Biochemist: The target is an HTH arsR-type domain-containing protein: MKTPTMPMASELNLTTVCNALGDPVRMKIAHCLASSGEKNCSAFEVDHISKSTLSHHIKILREAGLIRPRIEGKQHFYSLRKEDLNSRFPGLVELILNTTEEYVH

The starting antibody Fv, numbered sequentially along each chain, is: VH: EVQLQQSGAELVRAGSSVKMSCKASGYTFTSYYMNWVKQRPGQGLEWIGYINPGSGKTKYNEKFKGKTTLTVDKSSSTAYMQLRSLTSEDSAVYFCARALNPFSLIILAYWGQGTTLTVSS VL: DIQMTQTTSSLSASLGDRVTISCRASQDIDSDLNWYQQKPDGTVSLLIYYSYLLASGVPSRFSGSGSGTDYSLTISNLEQEDIATYFCQQTHGEPATFGGGTKLEIK

Every structure and outcome here reflects a computed view of the interface rather than a laboratory measurement.

The first candidate is L:T91K, with L: marking the light chain, H: the heavy, and no prefix the target. L:T91 hydrogen-bonds to the backbone of S35. Does the variant represent an improvement in predicted binding?

Structural biologist: No, a large regression. The antibody has no reliable predicted placement, so there are no new contacts to read. A long, charged side chain may be hard to accommodate against this stretch of backbone. The starting design remains the current lead.

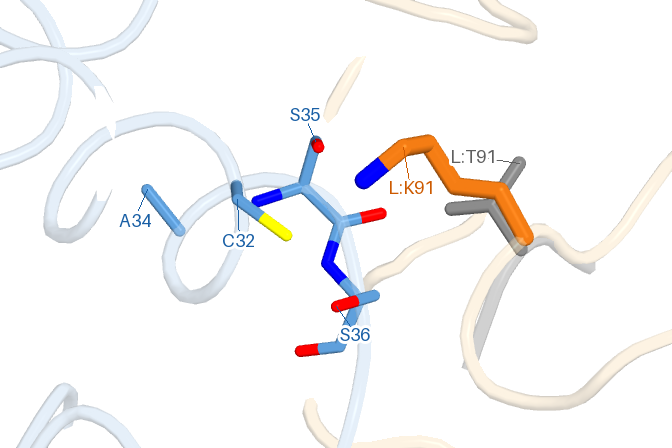
L:T91K overlaid on the starting pose near A34, S35 and S36, with the old side chain gray, the new one orange and target residues blue. Dashes in these pictures mark polar contacts in a single prediction; the description keeps to bonds found in a majority of the models.

Biochemist: L:Y50 lies against K82, V93 and L97 and hydrogen-bonds to N86, while L:G93 has no consistent contact. How would binding shift with L:Y50I and L:G93R?

Structural biologist: It would probably strengthen, and this becomes the current lead. Isoleucine keeps K82 and L97, while arginine forms a salt bridge with E38 and rests against R70 despite their like charges. The antibody shifts, gaining heavy-chain hydrogen bonds to E45, S42 and S36 and losing some contacts at L97, T99 and T100. The salt bridge plausibly helps, though this pair cannot separate the contributions.

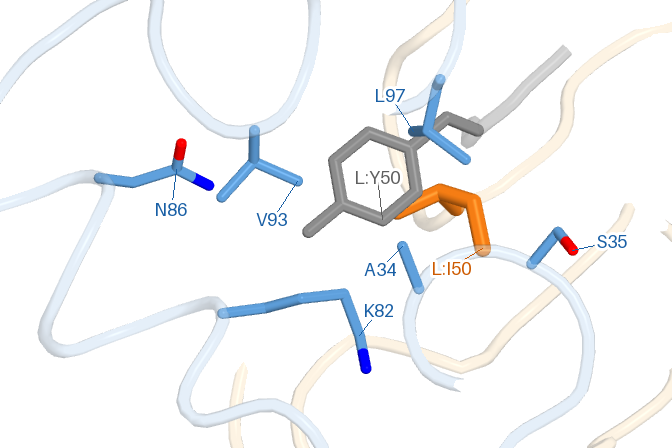
L:Y50I beside K82, N86, V93 and L97.

Biochemist: In CDR-H3, H:N101 now only grazes H31 and L97, and H:I107 rests on S35. Do H:N101A and H:I107T strengthen or weaken the complex?

Structural biologist: Neither, in the prediction, so they are not kept. Alanine still grazes H31, threonine hydrogen-bonds to the S35 backbone, and CDR-H2 gains contacts with E45. Exchanging packing for a hydrogen bond may be an even trade.

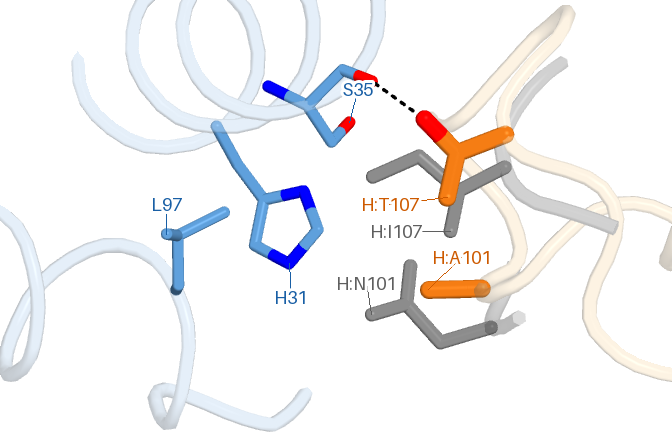
H:N101A and H:I107T with H31, S35 and L97.

Biochemist: L:D32 in CDR-L1 forms a salt bridge with K82. What's the likely effect of L:D32N?

Structural biologist: Likely no real change, and aspartate stays. Asparagine hydrogen-bonds to K82, while contacts elsewhere come and go. A neutral polar partner seems sufficient for this lysine.

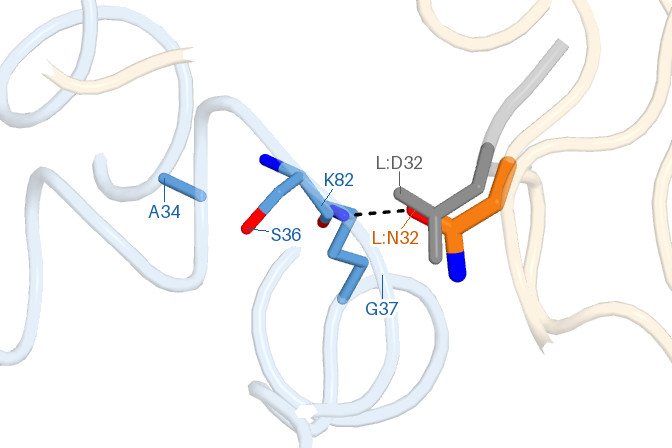
L:D32N near S36, G37 and K82.

Biochemist: H:F103 sits against K28, H31, T100 and E101, and L:R93 engages E38 and R70. Does combining H:F103Y with L:R93G sacrifice binding strength?

Structural biologist: Yes, predicted strength falls sharply, and the current lead stands. No dependable arrangement of the complex emerges. Removing the E38 salt bridge is a reasonable suspect, but this candidate alone cannot assign blame.

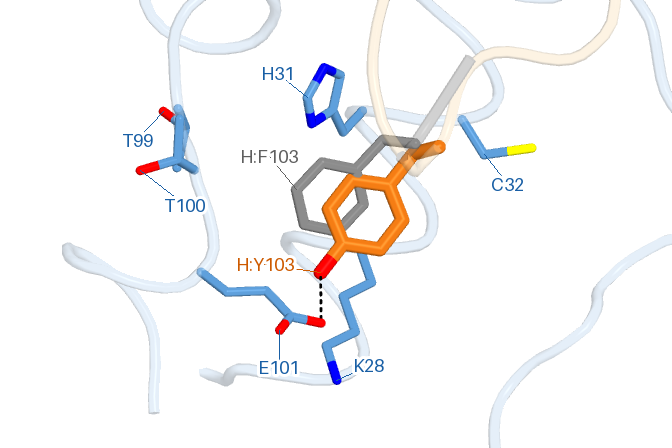
H:F103Y among K28, H31, T100 and E101.

Biochemist: Next, H:F103Y comes with L:D30N. L:D30 forms a salt bridge with R68 and hydrogen-bonds to the backbone of K82 and E83, while lying against E83's like charge. Is predicted binding stronger or weaker?

Structural biologist: Stronger, and both substitutions enter the current lead. Tyrosine packs against K28, H31 and T100, and asparagine hydrogen-bonds to the L80 backbone. Relief of repulsion from E83 may outweigh the lost salt bridge, although the tyrosine could also contribute.

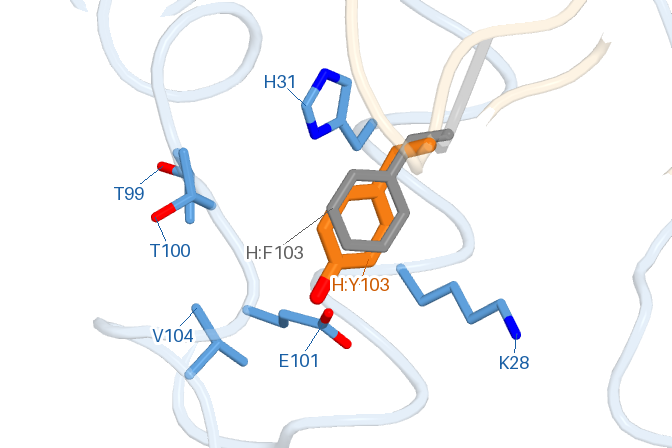
H:F103Y with K28, H31, T100 and V104.

Biochemist: L:Y52 in CDR-L2 hydrogen-bonds to N86, and L:R93 still pairs with E38. Do L:Y52L and L:R93Y represent an improvement?

Structural biologist: No, a predicted regression, so both are dropped. Leucine makes no lasting contact, and tyrosine only brushes E38 and R70. Losing the polar interactions probably costs more than is recovered elsewhere, including a hydrogen bond from H:Y103 to E101.

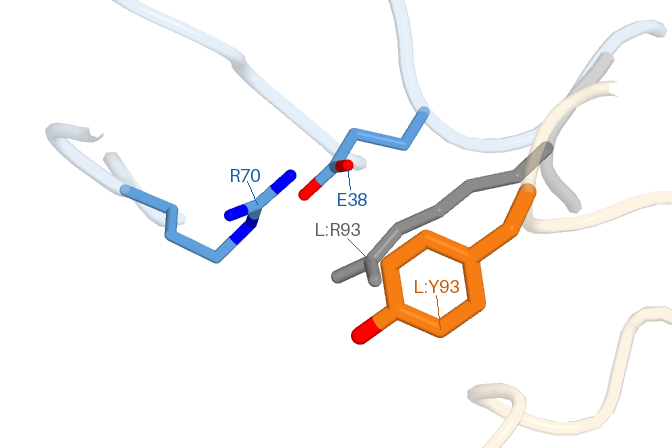
L:R93Y beside E38 and R70.

Biochemist: H:S104 in CDR-H3 lightly touches S35 and S36. How would binding shift if the antibody took on H:S104D?

Structural biologist: It would likely weaken greatly, with no credible placement on the target, so serine stays. My inference is that a carboxylate is poorly tolerated near this helix end, where backbone carbonyls already present partial negative charges.

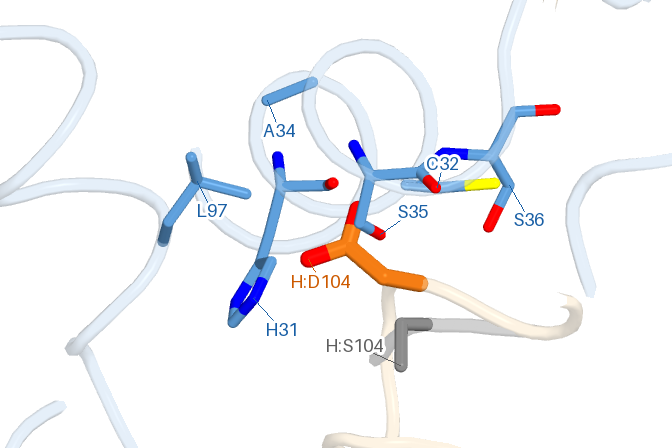
H:S104D overlaid on the current lead's pose near H31, S35 and S36.

Biochemist: H:Y33 in CDR-H1 hydrogen-bonds to E45. Does H:Y33F, together with H:S104D, strengthen or weaken the complex?

Structural biologist: It greatly weakens the modelled complex, again leaving no clear pose, and neither is kept. Phenylalanine lacks the hydroxyl for that bond, but H:S104D alone already produces a large loss, so the hydroxyl's value remains unknown.

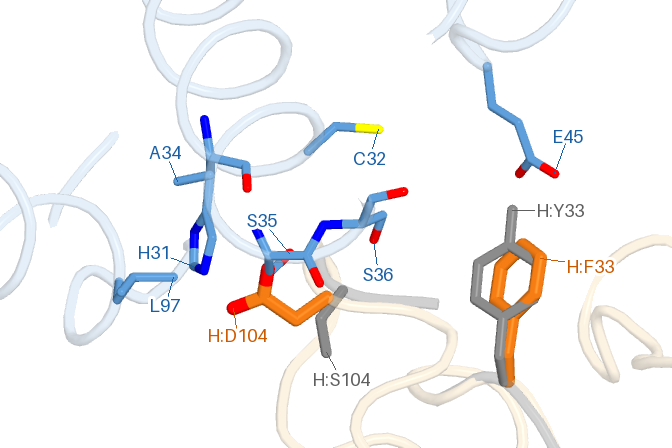
H:Y33F and H:S104D overlaid on the current lead's pose, with S35, S36 and E45.

Biochemist: H:L100 in CDR-H3 has no consistent target contact. What's the likely effect of H:L100R?

Structural biologist: Likely a gain in binding, and it joins the current lead. Arginine hydrogen-bonds to N98 and the backbone of L97. Its reach and hydrogen-bond donors appear to put an idle position to use.

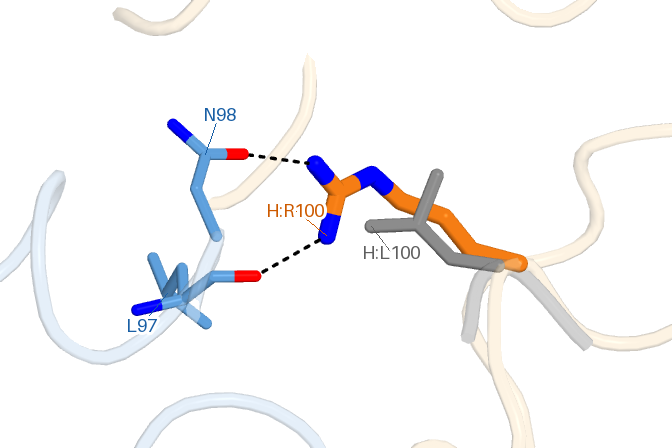
H:L100R beside L97 and N98.

Biochemist: With H:R100 bonded to L97 and N98, does H:R100W sacrifice binding strength?

Structural biologist: Yes, predicted strength is sacrificed, so arginine stays. Tryptophan lies against L97 without making those hydrogen bonds. That suggests the site rewards well-placed donors more than hydrophobic bulk.

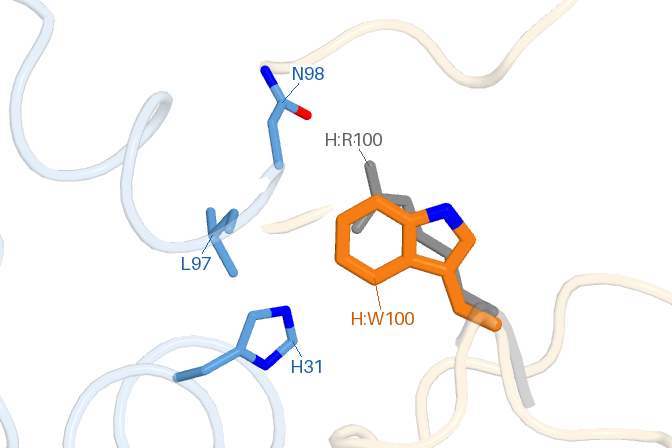
H:R100W with H31, L97 and N98.

Biochemist: Neither H:P102 in CDR-H3 nor L:P95 in CDR-L3 maintains contact with the target. With H:P102K and L:P95A, is binding stronger or weaker?

Structural biologist: Neither; it is predicted to be about equal, and the prolines stay. Lysine forms a salt bridge with E101, but the one between L:E94 and K39 disappears. Those changes may cancel.

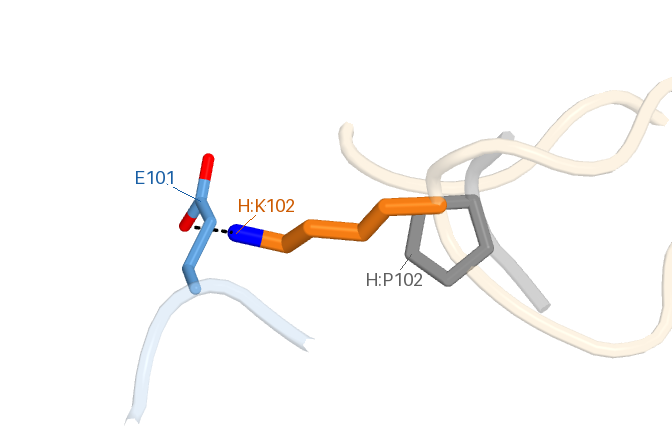
H:P102K beside E101.

Biochemist: L:R93 rests against E38 and R70, pairing its charge with E38. Does L:R93G alone represent an improvement?

Structural biologist: No, a predicted regression, and arginine is retained. Glycine loses those contacts. This isolates the arginine's value and suggests that its salt bridge and packing outweigh repulsion from R70, though glycine may also loosen the loop.

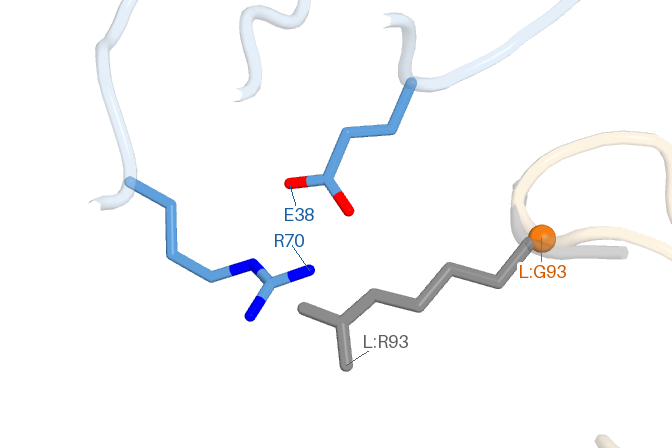
L:R93G near E38 and R70.

Biochemist: How would binding shift with just L:P95A, at the proline that has no regular target contact?

Structural biologist: It would probably not shift, so the current lead is unchanged. Alanine also stays clear of the target, and the loop apparently does not depend on proline's rigidity here.

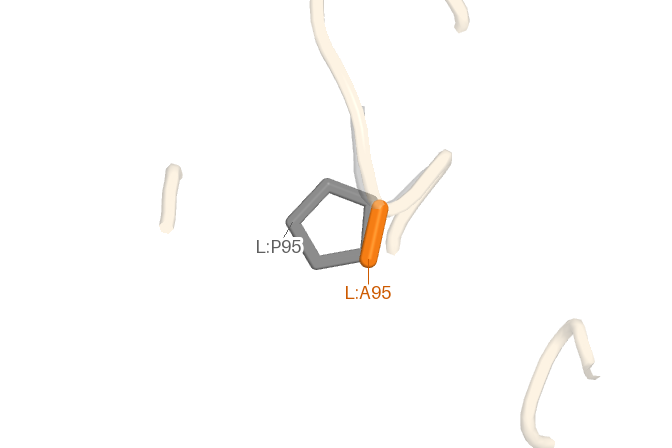
L:P95A, with no target residue close enough to draw.

Biochemist: The framework residue L:Y49 just brushes L97 and N98. Does L:Y49F strengthen or weaken the complex?

Structural biologist: It is expected to do neither, and tyrosine stays. Phenylalanine packs against L97, and L:S31 picks up contact with K82. The hydroxyl seems dispensable in this pose.

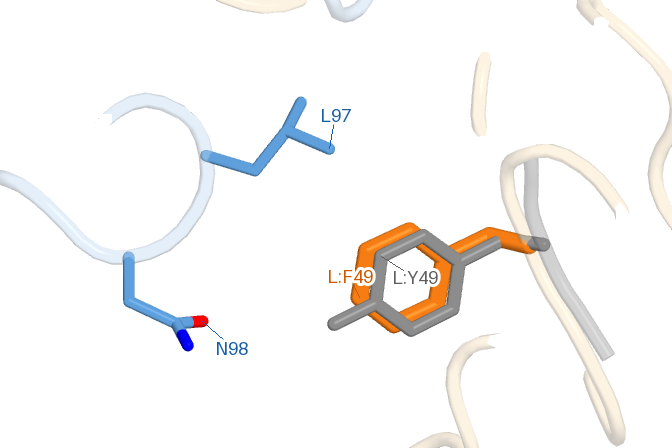
L:Y49F beside L97 and N98.

Biochemist: H:N101 hydrogen-bonds to H31 in the current lead, while L:A96 in CDR-L3 has no persistent contact. What's the likely effect of H:N101D with L:A96P?

Structural biologist: Likely a loss in binding, so neither is carried forward. Aspartate keeps the H31 bond and proline stays off the target, so the contacts don't explain the result. The added charge or a stiffer loop could be responsible.

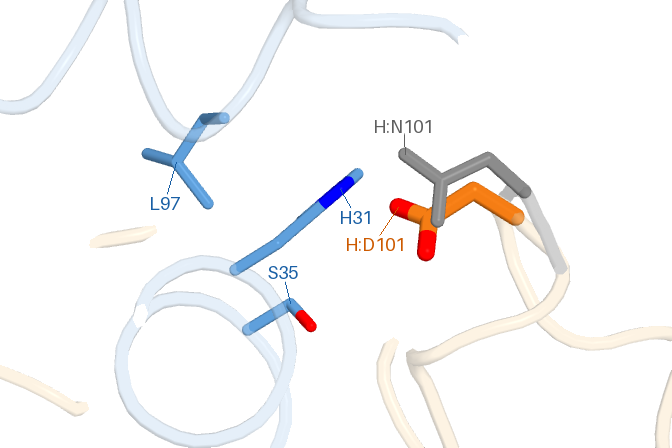
H:N101D with H31, S35 and L97.

Biochemist: L:T91 now skims S35, S36 and G37, and L:R93 holds its salt bridge to E38. With L:T91Y and L:R93H, is binding stronger or weaker?

Structural biologist: Weaker, as modelled, and the current lead stands. Tyrosine packs along S35 to G37 and hydrogen-bonds to the A34 backbone. Histidine touches E38 and hydrogen-bonds to it, but is mostly uncharged. The missing salt bridge may explain the loss, although neither substitution is isolated.

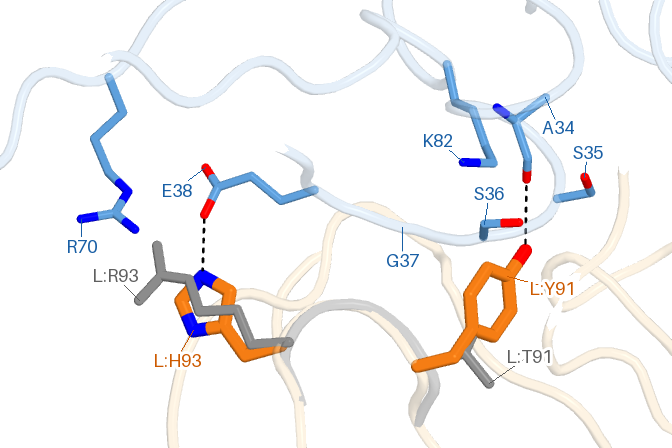
L:T91Y and L:R93H with A34, S35, S36, G37, E38 and R70.

Biochemist: Which design comes out best overall?

Structural biologist: The one carrying L:Y50I, L:G93R, H:F103Y, L:D30N and H:L100R. It is predicted to bind far better than the start, with a confidently modelled interface: VH: EVQLQQSGAELVRAGSSVKMSCKASGYTFTSYYMNWVKQRPGQGLEWIGYINPGSGKTKYNEKFKGKTTLTVDKSSSTAYMQLRSLTSEDSAVYFCARARNPYSLIILAYWGQGTTLTVSS VL: DIQMTQTTSSLSASLGDRVTISCRASQDINSDLNWYQQKPDGTVSLLIYISYLLASGVPSRFSGSGSGTDYSLTISNLEQEDIATYFCQQTHREPATFGGGTKLEIK

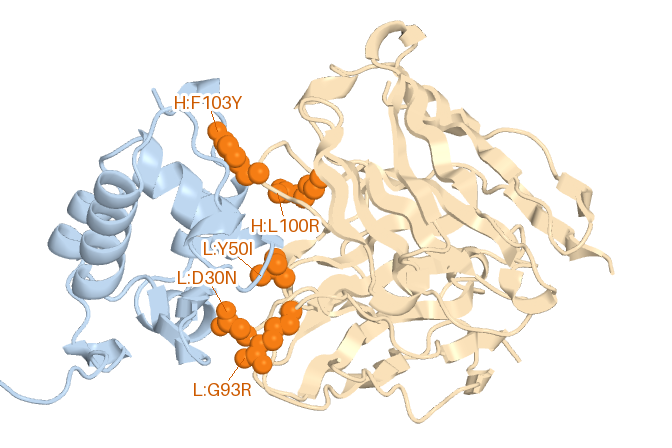
The whole final complex, with the target pale blue, the binder pale orange and side chains that differ from the start as orange spheres.

Biochemist: What does this target want from a binder?

Structural biologist: The predictions most clearly favor arginine at two positions: L:R93, pairing with E38, and H:R100, donating hydrogen bonds to N98 and the L97 backbone. Single substitutions support both. They also favor H:Y103 against K28 and H31, hydrophobic L:I50 against K82 and L97, and neutral L:N30 near E83, though each of those arrives with a partner substitution.

Around them, H:Y33 and H:N52 hydrogen-bond to E45, H:N101 to H31 and L:Y52 to N86, while L:E94 pairs with K39; their individual worth is less certain. K82 accepts aspartate or asparagine at L:32, and L:Y49 and L:P95 each tolerate a modest change.

The predictions disfavor glycine at L:93 and hydrophobic replacements for H:R100, and candidates with tyrosine or histidine at L:93 also fall behind. Above all, they favor keeping H:S104 and L:T91 uncharged beside the helix end at S35 and S36, where aspartate and lysine, respectively, bring large predicted losses on their own.